The target is a bacterial HEPN domain-containing protein.

Target sequence: MAPIPFTDKEMEKAWLRNISAYHKTPPLLTNAHRLLLFYAVECGLKAVFMKQKKRKRTDLCPEIAECQHNINKLLDCLEAEGPLRLPEIRMEDIPDKRNNKNKQEKRKLDSGQINQMWRYGGNVISTITRKNEIQASDEDIENKLLKIAKWIAGEINKL

Starting binder sequence: GLSPREEYERRAEAMLTDEEKRQLQAGLDWLDENHVTASEEAFQATMASLIRLGEIARERLAAQ

Here is the predicted structure of the unmutated complex.
């Protein structure tokens, strides 16, 4: 299936709907409420880009098409300040795919894989910053996404 | 480690039946595909379904 183009107004409406749902919905079980925040941030960053560049359709925005779901790449496209970037994260190790029962596979995720993790019930166990691994939780990543959401709201108000 | 909220969420999810877990996953999959394009009615119906599954799980956890 070919990707569906969306307008700048549709992207902004998606931002508003998902962020509103995040704030108004009671905590959902399996990171579902965090998924609402993720989608709100993704849509919001795309909306800010489209408004800044005066692009009316997503198929006229190859820059954000290359980013897909990667929050840090979207922030890079917007030249957002460095502290807004999400760290790499880790999920729990799993057995190696070659059936070596003594080997574990480490799972490092970037900012474009967080939605997949939360959609399938995965959890953050640590973050990695400059090769330092620090124990962390889904709530820590959620709080970082909230800072990005606040930035998005401010940028949209300037535009 | 998991935060207290995350521990609670895992315990509550364990109270769902296999069918209810499948319903939960279907709702999350739907949300991934439809968070931009869905009608307001369809979006709210999915949110109501997800909320109900959470309420069921929490009620069962509280009853044990």
């Amino acid at each position: 299936m070919a990707p569906i183009p969306f307008t700048d107004k549709e992207m902004e409406k998606a931002w508003l709907r998902n962020i509103s749902a995040y704030h108004k919905t009671p905590p959902l079980l399996t990171n579902a409420h965090r998924l609402l925040l993720f989608y709100a941030v993704e849509c919001g960053l795309k909306a800010v880009f489209m408004k800044q560049k005066k692009r009316k359709r997503t198929d006229l925005c190859p820059e954000i098409a290359e980013c897909q779901h990667n929050i840090n790449k979207l922030l890079d496209c917007l030249e957002a300040e460095g502290p807004l970037r999400l760290p790499e994260i880790r999920m729990e190790d799993i057995p190696d795919k070659r059936n070596n029962k003594n080997k574990q596979e480490k799972r490092k995720l970037d900012s474009g894989q967080i939605n997949q993790m939360w959609r399938y019930g995965g959890n953050v166990i640590s973050t990695i910053t400059r090769k330092n691994e620090i124990q962390a939780s889904d709530e820590d990543i959620e709080n970082k996404l909230l800072k990005i959401a606040k930035w998005i709201a401010g940028e949209i108000n300037k535009l | 480690g998991l935060s207290p909220r995350e521990e609670y969420e895992r315990r509550a999810e364990a109270m769902l039946t296999d069918e209810e877990k499948r319903q939960l996953q279907a709702g999350l999959d739907w949300l991934d595909e439809n968070h931009v394009t869905a009608s307001e009615e369809a979006f709210q119906a999915t949110m109501a379904s997800l909320i109900r599954l959470g309420e069921i799980a929490r009620e069962r956890l509280a009853a044990q």

Every structure and outcome described here is computed, and none has been measured.

## Variant 1: E40Q

The binder's Glu40, in helix 3, forms a salt bridge with target Arg17. What does E40Q do?

The modelled interface deteriorates. Gln40 hardly reaches Arg17, suggesting that the negative charge matters. The parent sequence, meaning the best design so far, is replaced only when a variant improves on it.

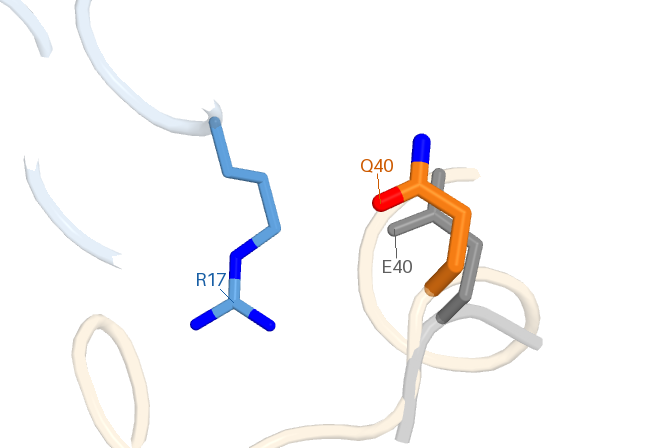
E40Q beside target Arg17, with the old side chain gray, the new one orange and the target blue. Throughout, dashed lines are the polar contacts of just the one model drawn; the description keeps to bonds found in a majority of the models.

## Variant 2: F43Q+A57F

In helix 3, Phe43 rests against target Arg17 and Ala21, and Ala57 against target Leu29. How does F43Q+A57F fare?

The modelled interface deteriorates sharply, and the binder can no longer be placed reliably. Lost aromatic packing, added bulk or both could be responsible.

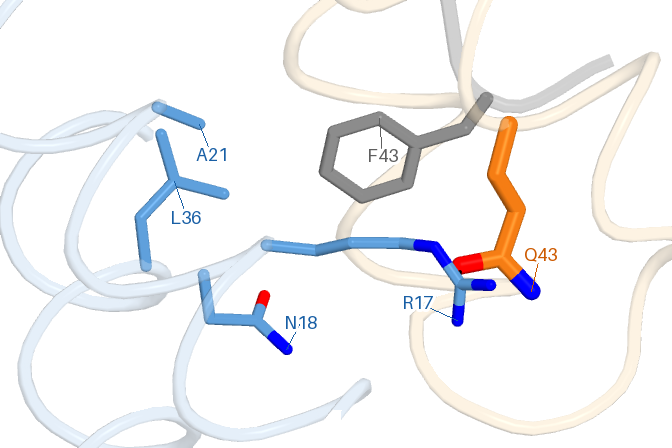
F43Q with target Arg17, Asn18, Ala21 and Leu36.

## Variant 3: E40N

What happens when E40N puts a short amide in place of the glutamate paired with target Arg17?

The modelled interface deteriorates. Asn40 hydrogen-bonds to Arg17, but a neutral partner apparently cannot replace the salt bridge.

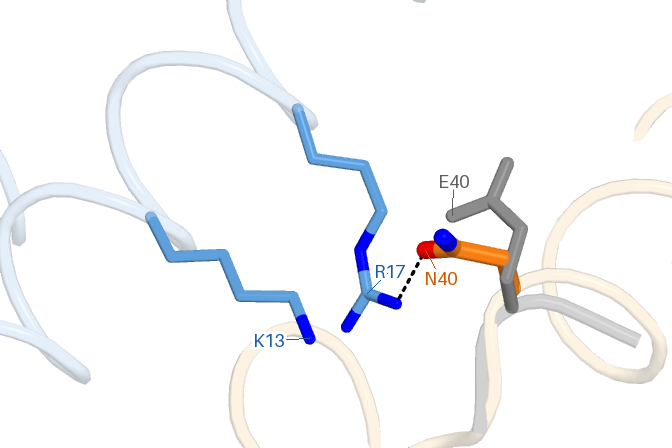
E40N with target Lys13 and Arg17.

## Variant 4: E9W+H35W

Glu9, in helix 1, pairs with target Arg34. His35, in helix 2, touches target Tyr39 and makes backbone hydrogen bonds to Arg17 and Asn18. What follows from E9W+H35W?

A large deterioration of the modelled interface follows. Trp9 trades the salt bridge for contact with target Pro27 and Leu28, while Trp35 gains target Cys43 but loses the Asn18 bond. The added packing probably fails to repay the polar losses, though neither change is isolated.

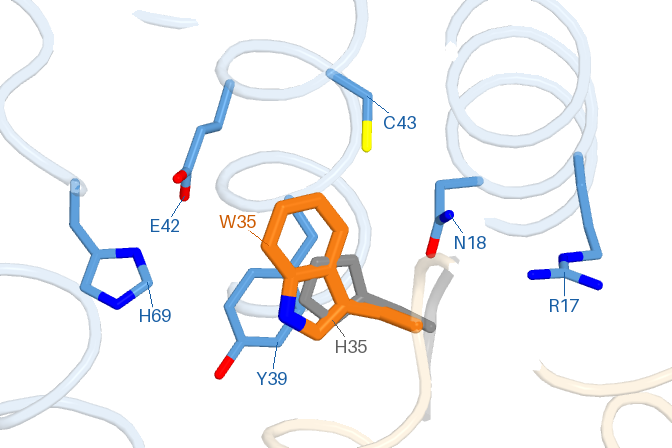
H35W with nearby target residues, including Arg17, Asn18, Tyr39 and Cys43.

## Variant 5: V36F

Val36, late in helix 2, sits against target Phe6 and Ala14. What is the effect of V36F?

The modelled interface deteriorates greatly. Phe36 adds contact with target Met11 and a backbone bond to Arg17, but other helix 2 residues lose contacts with target Asn18, Arg119 and Tyr120. The ring may disturb how the helix sits.

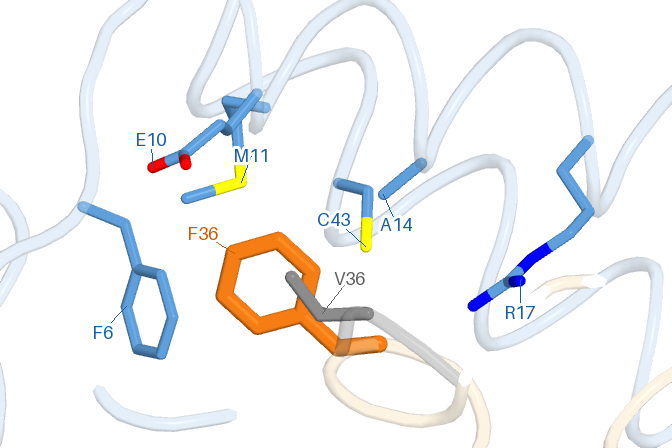
V36F with nearby target residues, including Phe6, Met11, Ala14 and Arg17.

## Variant 6: S3A+W30F

Ser3, in the opening loop, grazes target Glu139, and Trp30, in helix 2, has no lasting target contact. Does S3A+W30F matter?

It does: the modelled interface improves, and both changes enter the parent sequence. Ala3 only brushes target Ser137, and Phe30 has no regular partner. Elsewhere, binder Asp29 gains packing against target Arg119, but the contacts offer no clear explanation.

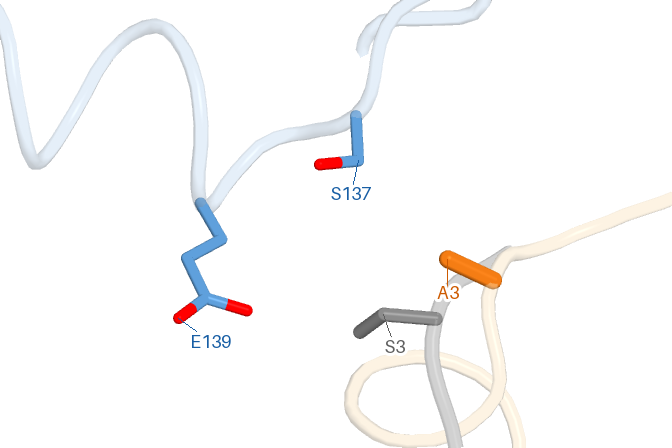
S3A with target Ser137 and Glu139.

## Variant 7: D29I

Asp29, in helix 2, lies against target Arg119 and forms a salt bridge with it. What comes of D29I?

The modelled interface deteriorates severely. Ile29 scarcely meets Arg119, and binder Glu33 loses its own bridge to that arginine. Asp29 likely anchors this group of charges.

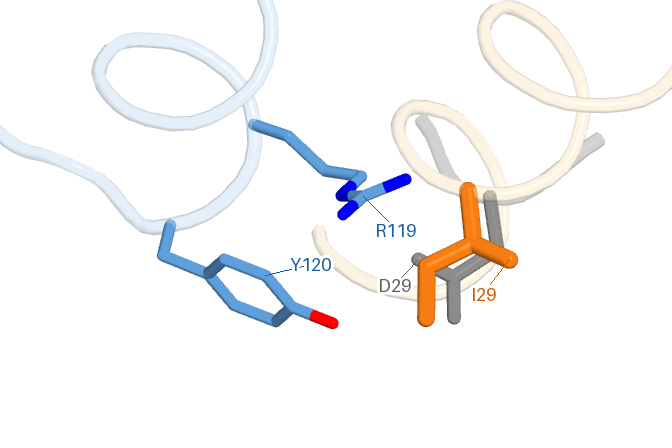
D29I with target Arg119 and Tyr120.

## Variant 8: L28W+S39Q

Binder Leu28, in helix 2, nestles against target Ala32, Leu35 and Arg119, while loop residue Ser39 skims target Arg17. How does L28W+S39Q turn out?

There is a steep deterioration in the modelled interface. Trp28 keeps only Ala32, Gln39 has no lasting partner, and helix 1 loses polar contacts with target Asp138 and Glu139. Tryptophan may be too large here, although S39Q could contribute.

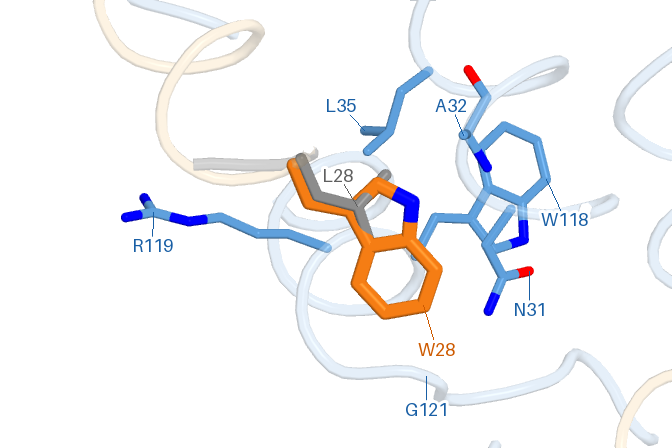
L28W with nearby target residues, including Ala32, Leu35 and Arg119.

## Variant 9: L31I

Leu31, in helix 2, contacts target Leu36 and Tyr39. What does moving its branch point with L31I do?

The modelled interface is essentially unchanged, so the parent sequence keeps leucine. Ile31 touches target Leu35 and Leu36, apparently an even exchange of hydrophobic contacts.

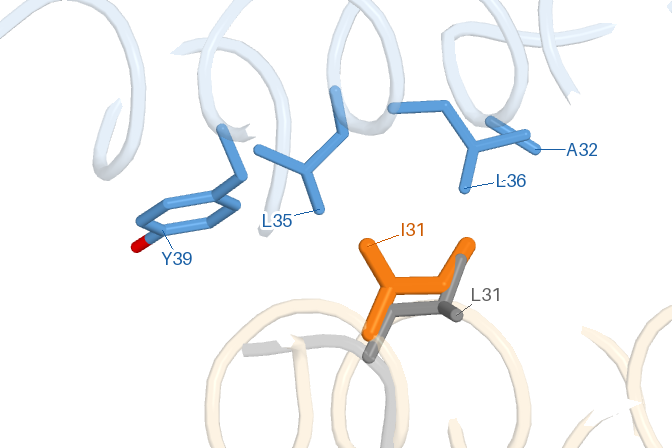
L31I with target Ala32, Leu35, Leu36 and Tyr39.

## Variant 10: A3S+Q25K

Ala3 brushes target Ser137. Gln25, in helix 2, hydrogen-bonds to the backbone of target Arg119 and leans on Tyr120. What results from A3S+Q25K?

The modelled interface deteriorates markedly. Ser3 hydrogen-bonds to target Glu139, but Lys25 loses the backbone bond and brings a positive charge near Arg119. Repulsion is a plausible cause, though the changes are not separated.

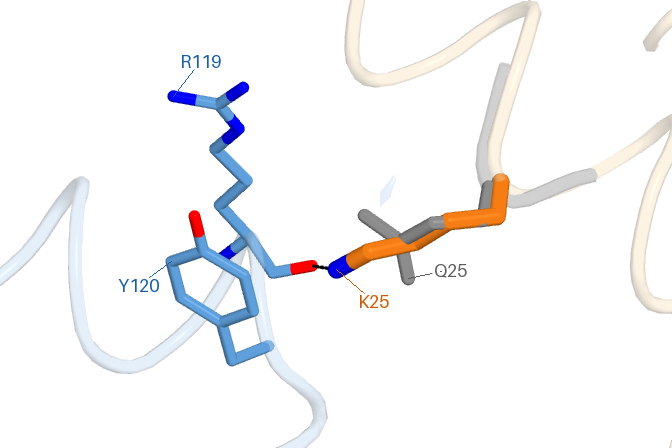
Q25K with target Arg119 and Tyr120.

## Variant 11: E40Y

Binder Glu40 still pairs with target Arg17. How does the aromatic change E40Y compare?

The modelled interface deteriorates heavily. Tyr40 finds no stable target contact. Like both amides, it lacks the charge that Arg17 seems to favor.

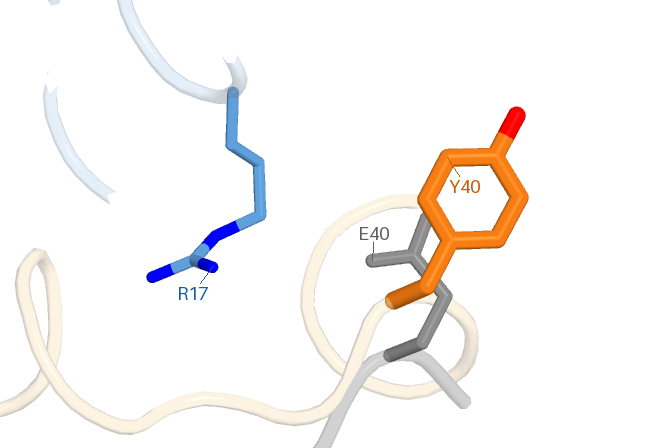
E40Y with target Arg17.

## Variant 12: I51Y

Ile51, in helix 3, lies against Thr25 and Leu28 in a target loop. What happens with I51Y?

The modelled interface deteriorates. Tyr51 makes only glancing contact with target Pro26 and Leu28, although helix 1 gains packing against target Leu29. The compact isoleucine probably fits this loop better.

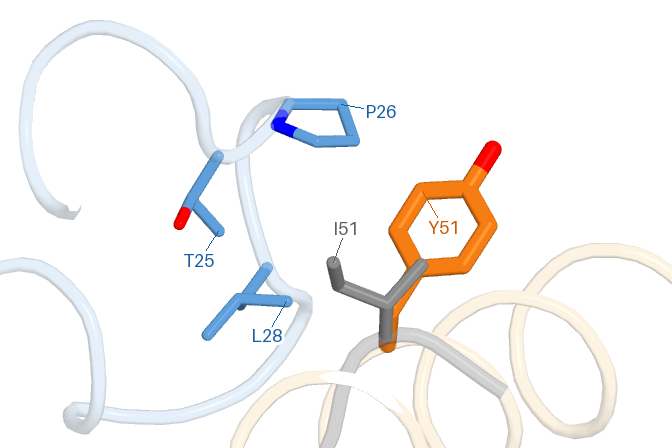
I51Y with target Thr25, Pro26 and Leu28.

## Variant 13: A57F

In the parent sequence, Ala57 lightly touches target Leu29. What does A57F do alone?

It makes the modelled interface deteriorate sharply. Phe57 packs against Leu29, but binder Leu2 and Glu6 lose contacts with target Asn123, Arg34 and Asp138, perhaps because the ring nudges the binder. This change could account for the earlier F43Q+A57F result, leaving the effect of F43Q unknown.

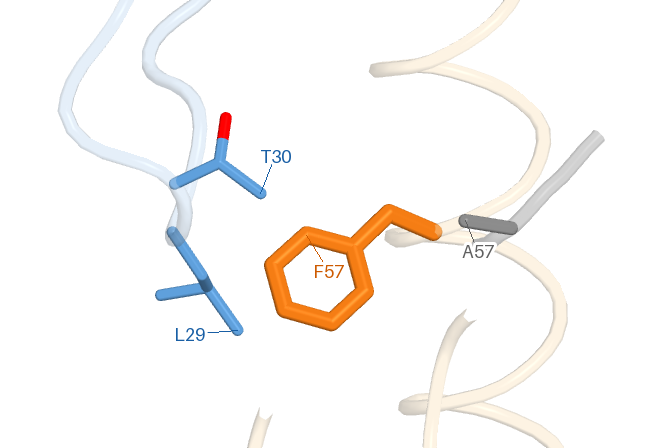
A57F with target Leu29 and Thr30.

## Variant 14: D32A

Asp32, in helix 2, packs against target Tyr39 and Arg119, hydrogen-bonding to the first and forming a salt bridge with the second. What does D32A bring?

The modelled interface improves, and D32A joins the parent sequence. Alanine keeps both packing contacts without either polar bond. With binder Asp29 and Glu33 already pairing with Arg119, another carboxylate may cost more in crowded charge and lost hydration than it returns.

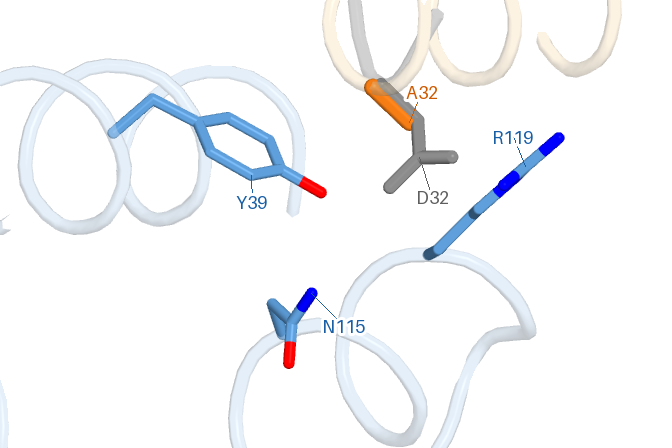
D32A with target Tyr39, Asn115 and Arg119.

## Variant 15: E6A+S49E

Glu6, in helix 1, pairs with target Arg34 and hydrogen-bonds to the backbones of Asp138 and Glu139, close to their negative side chains. Binder Ser49, in helix 3, has no regular target partner. How does E6A+S49E fare?

The modelled interface improves, and both changes are carried forward. Ala6 touches target Asn123, binder Arg10 gains a salt bridge with target Glu92, and Glu49 remains without a partner. Relief of repulsion is a reasonable explanation, but S49E may share the credit.

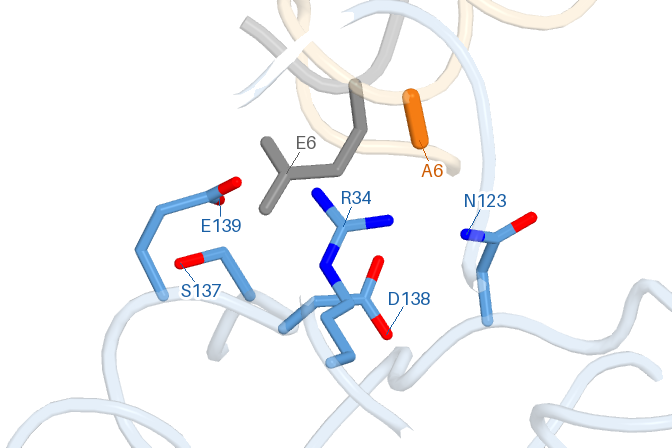
E6A with target Arg34, Asn123, Ser137, Asp138 and Glu139.

## Variant 16: L24Y+L28F

In helix 2, Leu24 contacts target Thr30, and binder Leu28 contacts target Ala32 and Leu35. Where does L24Y+L28F lead?

The modelled interface deteriorates greatly, and the binder shifts position. Tyr24 bonds to the backbone of target Pro26, while Phe28 meets target Thr25, Ala32, His33 and Leu36. Binder Leu2 loses target Glu92 and Asn123. Together, the rings appear too bulky for the previous fit.

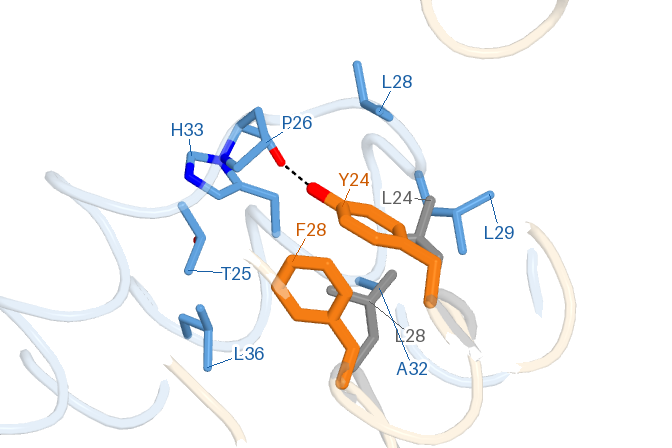
L24Y+L28F, with the old binder laid onto the new pose, near target residues including Pro26, Ala32, His33 and Leu36.

## Variant 17: L31Q+R58K

Leu31 now touches target Ala32 and Leu36, and Arg58, in helix 3, touches target Leu29. What is the effect of L31Q+R58K?

The modelled interface holds about level, and neither change is kept. Gln31 hydrogen-bonds to the backbone of target Ala32, possibly offsetting lost packing, while Lys58 preserves the Leu29 contact.

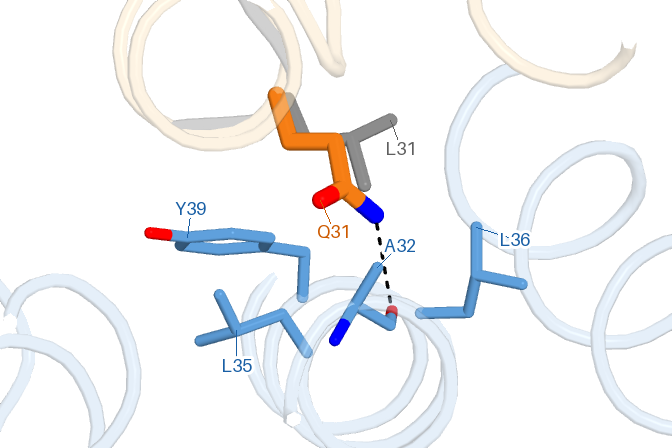
L31Q with target Ala32, Leu35, Leu36 and Tyr39.

## The resulting design

The best design carries S3A+E6A+W30F+D32A+S49E. Its modelled interface is confidently predicted and greatly improved over the start.

Final binder sequence: GLAPRAEYERRAEAMLTDEEKRQLQAGLDFLAENHVTASEEAFQATMAELIRLGEIARERLAAQ

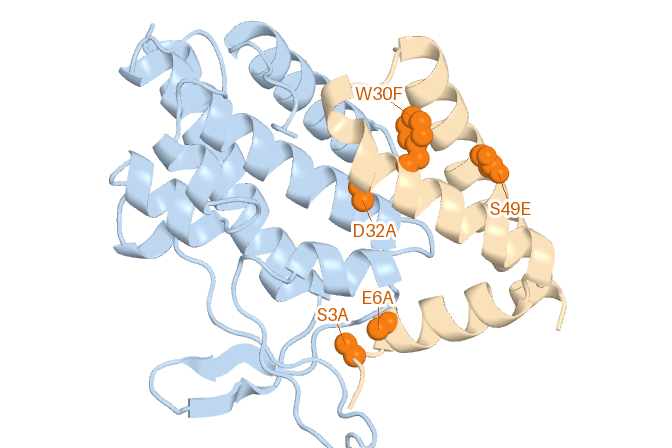
The final complex, with the target pale blue, the binder pale orange and the changed side chains as orange spheres.

## What the predictions favor

The predictions favor acidic binder residues at positions 29 and 40, facing target Arg119 and Arg17, but alanine over another acid at 32. Less certainly, since they were tested in paired changes, they favor alanine at 6, near the target's acidic Asp138 and Glu139, glutamate at 9 and a neutral hydrogen-bonding glutamine at 25.

For packing, they favor the binder's modestly sized Val36, Ile51 and Ala57, and probably Leu24 and Leu28, while position 31 tolerates some variety. Every variant that put an aromatic ring in place of a nonaromatic residue fared worse. Such enlargements are best avoided, as is, probably, a positive charge beside target Arg119.